Tuning a minibinder against ClpS

The target is the ClpS core domain-containing adaptor protein from Vibrio azureus: MRAKTMADLLLSCPDCSKQACVKLGQVDRRNNLAWFRSWNCENCGLRIEEDGDETPNKIREILINEEGAWALILSEVSKKASAFKILRDVIGLSLQDVARLRKDKSGCVFIGTKEEVNFYQRKCGELGLELLVIDN

The starting binder has 73 residues: MPSAFARLFGFFAQDPETREALANLLREIREILSELQDPGKSPKEKAALERRLSATVREFQRVIREAIRRRQQ

The binder has an opening loop and two helices. The loop lies across a largely hydrophobic target patch that includes Ile91, Leu93 and Cys108 through Ile111. Helix 1 meets target Ile73, Lys105, Ser106 and Ile134, while helix 2 runs past target Glu61, Ile64, Asn65 and Ala69. All structures and outcomes here are computed, not measured. Each candidate is built on, and compared with, the best design so far, the baseline.

Is mutating binder Ala4 to Arg something I'd regret? No, predicted binding improves, and this becomes the baseline. In the loop, alanine rested against target Ile91, whereas arginine only brushes target Gly92. The contacts don't explain the gain.

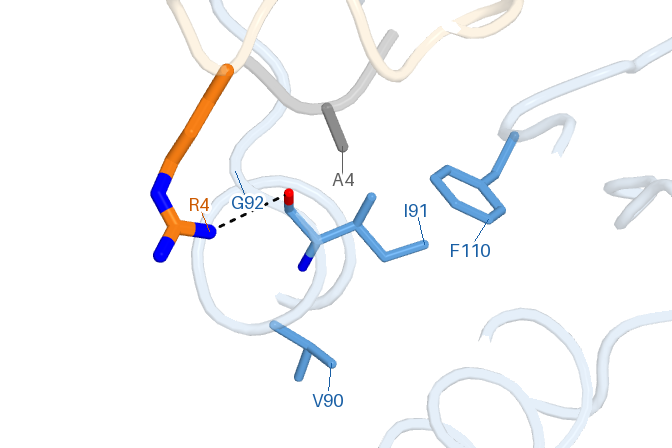
Ala4 to Arg near target Ile91 and Gly92, with the old side chain gray, the new one orange and target residues blue. Only one of the repeated predictions is pictured each time, with dashes for its possible hydrogen bonds; some don't hold up in repeat predictions, and the text doesn't count them.

Would Arg30 to Ser, in helix 1, be worth keeping? Not especially; modelled binding barely changes, so the baseline stays. Serine gives up target Ile73 and a hydrogen bond to the target's Lys105 backbone, but keeps one to its Ser106 backbone. The binder also shifts and forms new loop contacts, which may compensate.

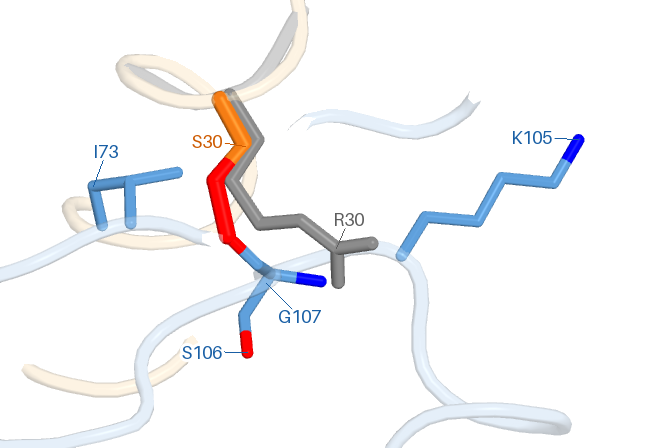
Arg30 to Ser near target Ile73, Lys105 and Ser106, with the old binder laid onto the new pose.

Before I order Phe9 to Val, does it hurt binding? Yes, predicted binding suffers, and the mutation is dropped. This loop phenylalanine sits against target Cys108 and Ile111, while valine touches target Phe110 instead. The smaller side chain probably cannot fill the same space.

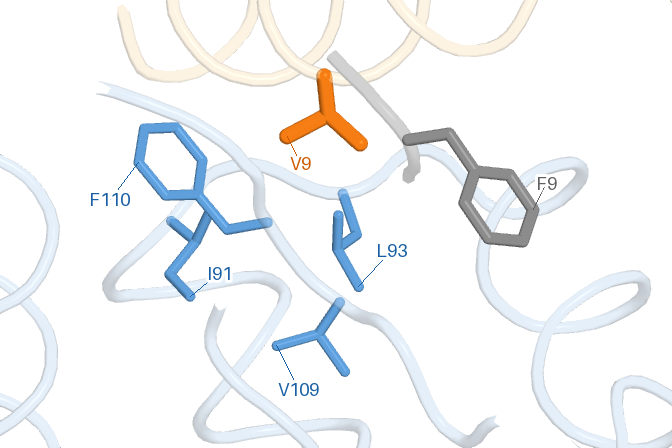
Phe9 to Val near target Val109 and Phe110, with the old binder laid onto the new pose.

Does Phe9 to Leu improve on the baseline? No, computed binding declines, so phenylalanine stays. Leucine loses target Cys108 and Ile111 and finds no lasting replacement. Hydrophobicity alone seems insufficient, which suggests the ring's size and flat shape matter.

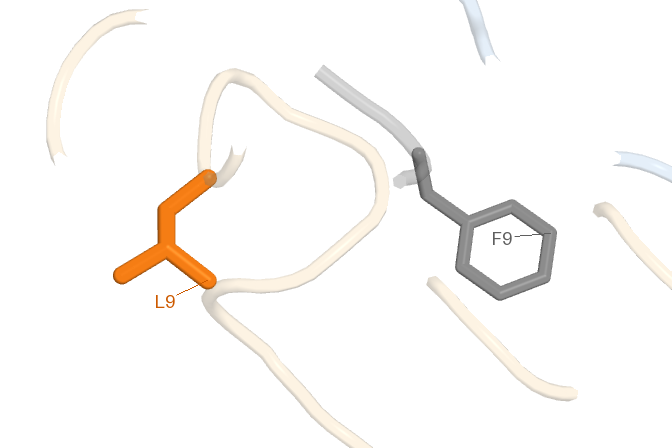
Phe9 to Leu, with the old binder laid onto the new pose and no target residue close enough to draw.

Is Leu33 to Ala harmful or helpful? Neither, in the prediction, and it is not adopted. This helix 1 leucine only grazes target Ile134, so there is probably little to lose when alanine falls out of contact.

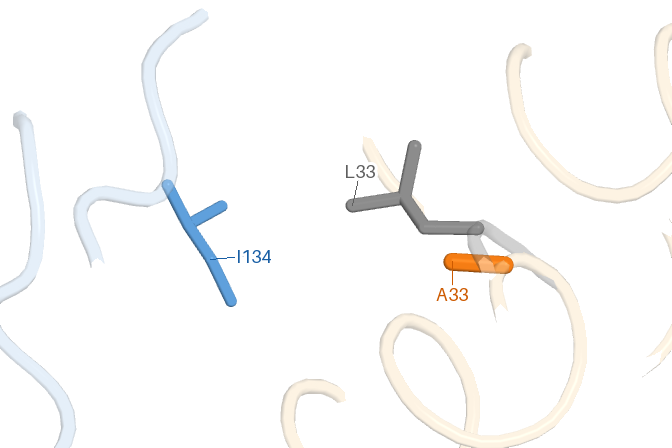
Leu33 to Ala beside target Ile134.

Could Arg7 to Met give the binder a tighter hold? No, the modelled hold stays similar, and arginine remains. Both side chains merely skim the target from the loop, arginine near its Glu54 and Ile91, methionine near its Leu93 and Asp97. The charge seems to matter little in this baseline.

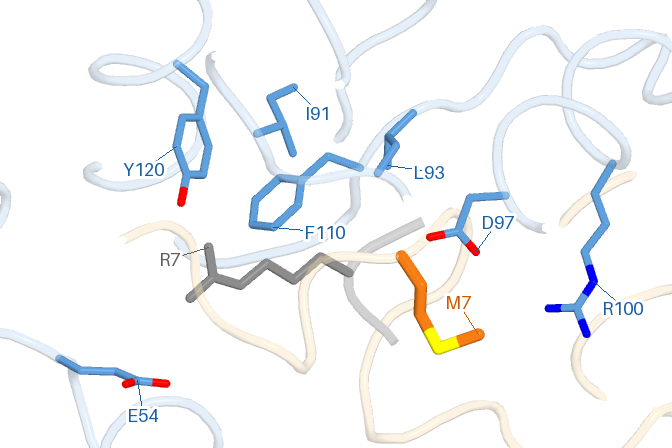
Arg7 to Met among target Glu54, Ile91, Leu93 and Asp97.

Would I regret ordering Phe9 to Arg? Probably; predicted binding gets far worse, and the candidate is discarded. No reliable bound arrangement emerges, so there are no new contacts to read. A flexible, charged side chain is presumably a poor substitute for a ring against target Cys108 and Ile111.

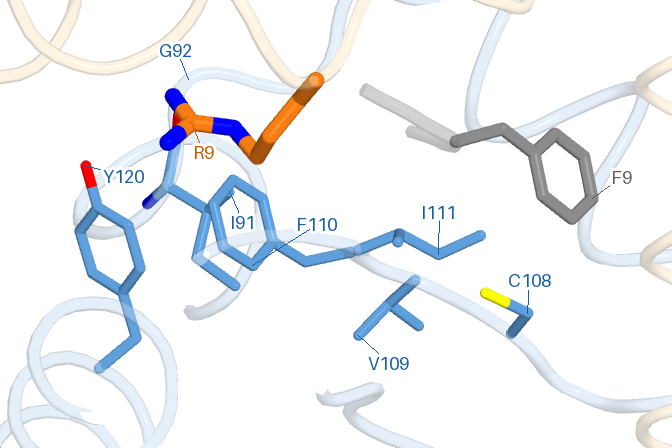
Phe9 to Arg near target Cys108 and Ile111, with the variant laid onto the earlier design's pose.

If Val57 to Lys were adopted, would it earn its place? Yes, computed binding improves greatly, making this the baseline. From helix 2, valine scarcely reached target Asn136. Lysine lies against it, forms a salt bridge with target Asp135 and hydrogen-bonds to that residue's backbone. Its length and positive charge appear to suit this acidic spot.

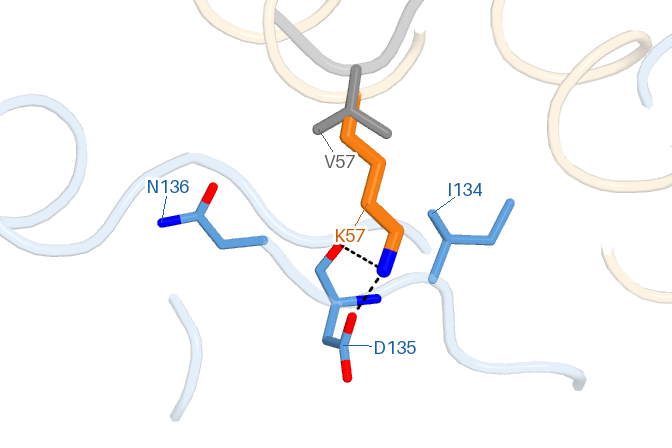
Val57 to Lys beside target Asp135 and Asn136.

Does combining Phe5 to Leu, Phe11 to Arg and Leu26 to Ala hurt? Yes, predicted binding suffers badly, and none is kept. In the loop, Phe5 had no stable contact in this baseline, and leucine barely reaches target Asp97. Arg11 retains target Asn57 but loses the target's Arg60 and Glu61. In helix 1, Leu26 nestled among target Ala71, Ile73, Cys108 and Ile134, a cluster alanine hardly touches. Lost packing is a plausible cause, though no single mutation can be blamed.

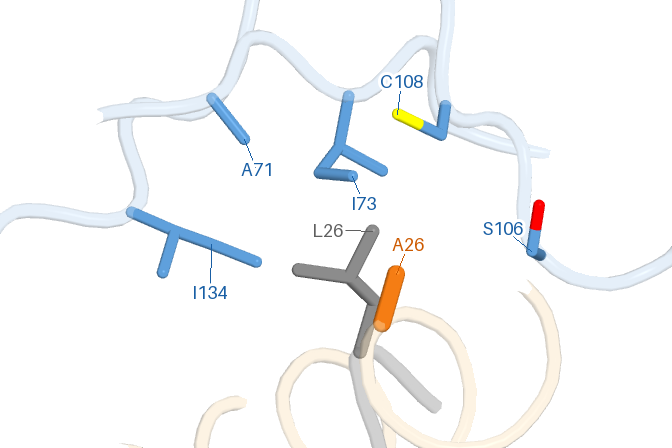
Leu26 to Ala among target Ala71, Ile73, Cys108 and Ile134.

Does a version with Arg30 to Leu, Arg65 to Asn and Arg71 to Asn bind better? No, modelled binding declines, so the baseline stands. Leu30 trades hydrogen bonds to the target backbone for packing against target Ser106 and Ile134. In helix 2, position 65 loses its hydrogen bond to the backbone of target Asn65, and position 71 its salt bridge with target Glu61. The binder shifts too, so the cost is hard to assign.

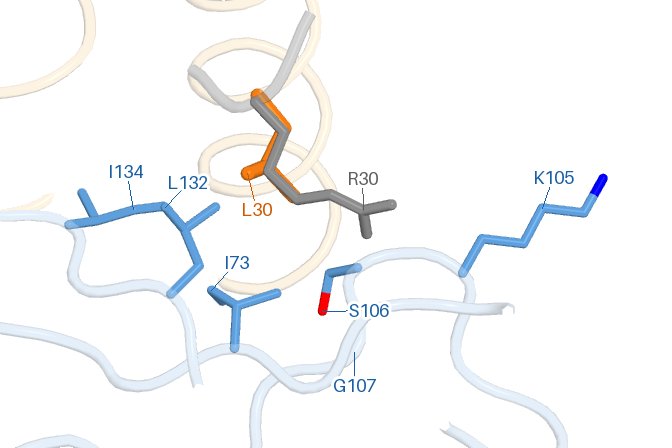
Arg30 to Leu near target Lys105, Ser106 and Ile134.

Are the loop mutations Phe5 to Trp, Ala6 to Asp and Leu8 to Thr harmful or helpful together? They are predicted to be roughly neutral and are left behind. Tryptophan gains broad contact, including target Leu93 and Val109, which position 8 leaves for target Phe110 and Ile111. Asp6 pairs with target Arg100 but sits near the like-charged target Asp97. Gains and losses may cancel.

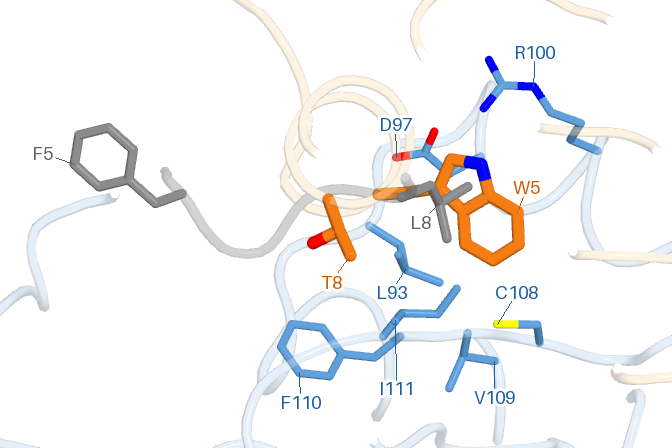
Phe5 to Trp and Leu8 to Thr near target Leu93, Val109 and Phe110, with the old binder laid onto the new pose.

Could Leu8 to Ile tighten the hold? No, the computed hold is similar, and leucine stays. Isoleucine exchanges target Leu93 and Val109 for target Phe110, apparently one hydrophobic contact being about as good as the other.

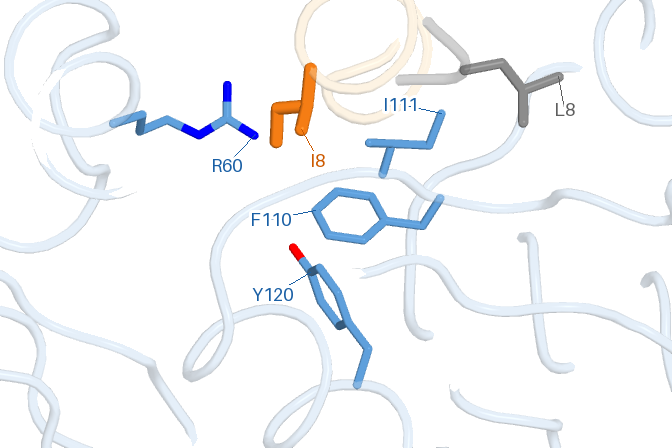
Leu8 to Ile near target Phe110, with the old binder laid onto the new pose.

Would I regret Leu8 to Val, Lys57 to Gln and Arg65 to His together? Probably; predicted binding falls sharply, and the set is dropped. Valine leaves target Leu93 and Val109 and only grazes the surface nearby, while histidine still hydrogen-bonds to target Asn65. Gln57 keeps target Asn136 but loses both bonds to target Asp135. That fits the earlier gain from lysine, although this candidate doesn't isolate it.

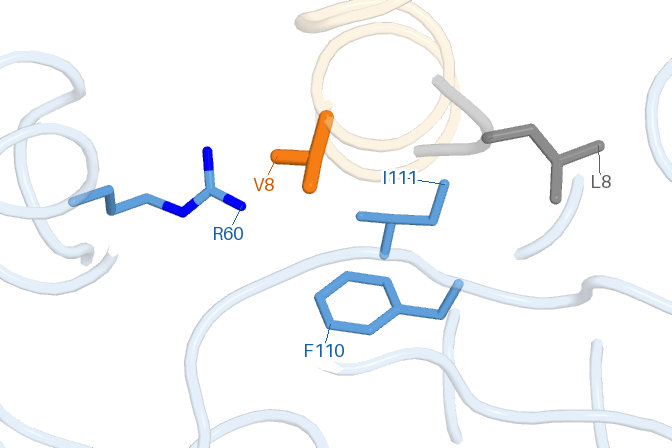
Leu8 to Val near target Phe110 and Ile111, with the old binder laid onto the new pose.

Would Ala6 to Ser, Arg27 to Val and Gln72 to Asn be worth keeping? Yes, modelled binding improves, and all three enter the baseline. Serine gives a previously unengaged loop position a hydrogen bond to target Asp97. In helix 1, valine adds contact with target Ser106 and removes a positive charge beside target Lys105. Asn72 preserves helix 2's hydrogen bond to target Glu61. The credit belongs to the set.

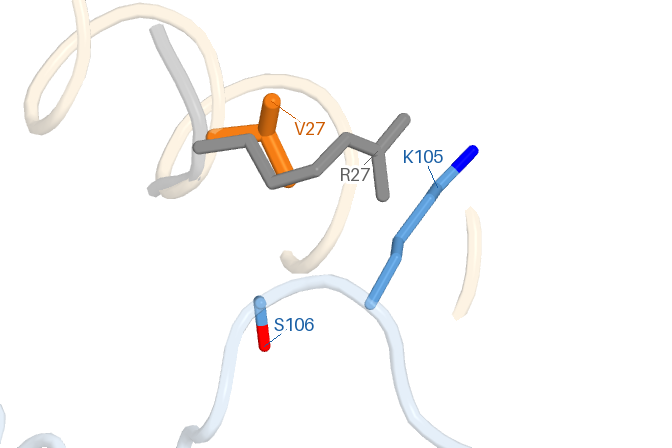
Arg27 to Val beside target Lys105 and Ser106.

Before I order Leu8 to Ala, Ala23 to Gly and Gln61 to Glu, do they hurt? Yes, predicted binding suffers, so they go no further. Ala8 keeps target Val109 and gains a backbone hydrogen bond with target Ile111, but loses target Leu93, Asp97 and Arg100. Position 23 barely meets the target either way, though glycine can destabilize a helix. In helix 2, position 61 still bonds to the target's Ala69 backbone but no longer packs against that residue. Any of these could contribute.

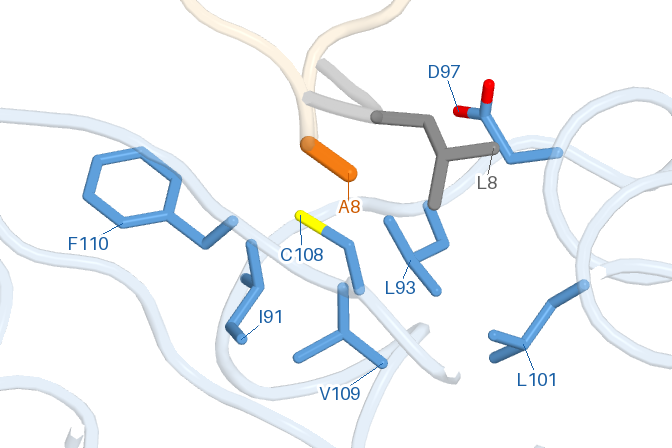
Leu8 to Ala near target Leu93, Asp97 and Val109.

Does the candidate with Arg7 to Glu, Phe9 to Leu and Gln61 to His improve on the baseline? No, computed binding declines steeply, and it is rejected. Glu7 loses the salt bridge that arginine makes with target Glu54 in this baseline, Leu9 again loses contact, and the binder shifts. Histidine keeps glutamine's contacts. Phe9 to Leu is a suspect because it was unfavorable alone, but the others may add to the damage.

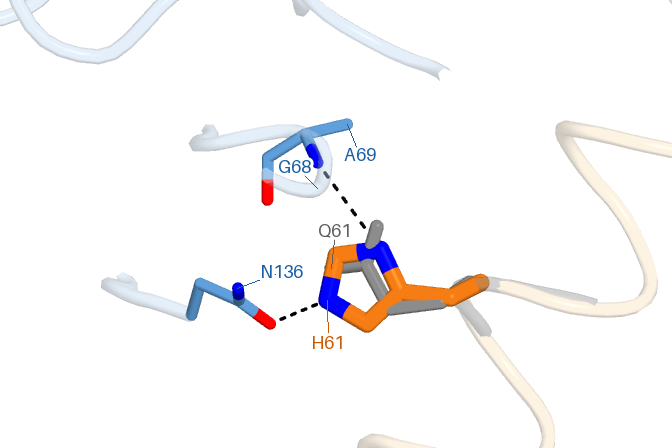
Gln61 to His beside target Gly68, Ala69 and Asn136.

Is Gln61 to Lys harmful or helpful? Harmful, by prediction, so glutamine stays. It packs against target Gly68, Ala69 and Asn136 and hydrogen-bonds to the Ala69 backbone, whereas lysine only brushes Asn136. Losing that close fit probably contributes, though contacts elsewhere change as well.

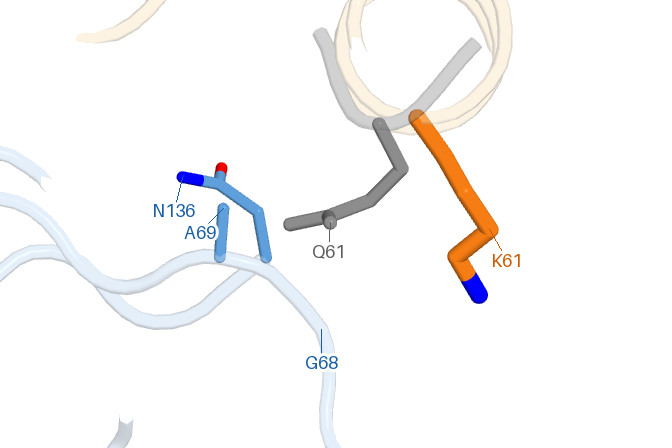
Gln61 to Lys beside target Gly68, Ala69 and Asn136.

The best design carries Ala4 to Arg, Ala6 to Ser, Arg27 to Val, Val57 to Lys and Gln72 to Asn. It is predicted to bind far better than the start, with a confidently modelled interface.

Its sequence is: MPSRFSRLFGFFAQDPETREALANLLVEIREILSELQDPGKSPKEKAALERRLSATKREFQRVIREAIRRRNQ

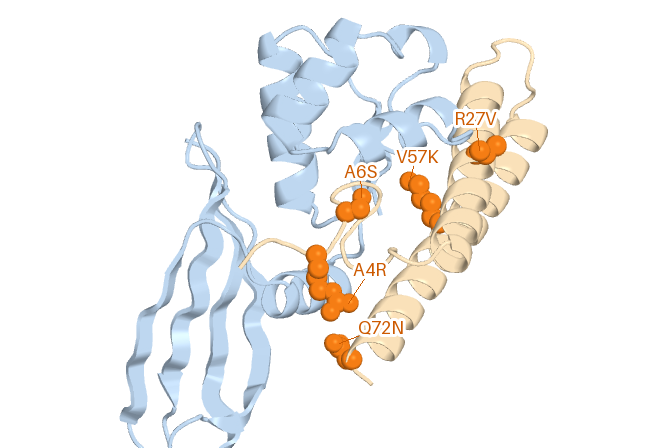
The final complex, with the target pale blue, the binder pale orange and side chains that differ from the start as orange spheres.

So what does this target want? The predictions most clearly favor an aromatic ring at binder position 9 against target Cys108 and Ile111, a long, positive side chain at 57 reaching target Asp135, and glutamine over lysine at 61 beside target Ala69. Arginine at 4 is favored too, for unclear reasons.

With evidence only from combined mutations, they also favor bulky hydrophobic residues at binder positions 11 and 26, arginines at 65 and 71, and the trio of Ser6, Val27 and Asn72. Binder positions 7, 8, 30 and 33 each tolerate the single substitution tried. The predictions argue against shrinking or charging the binder's Phe9, giving up its salt bridge to target Asp135, or stripping several packing or polar contacts at once.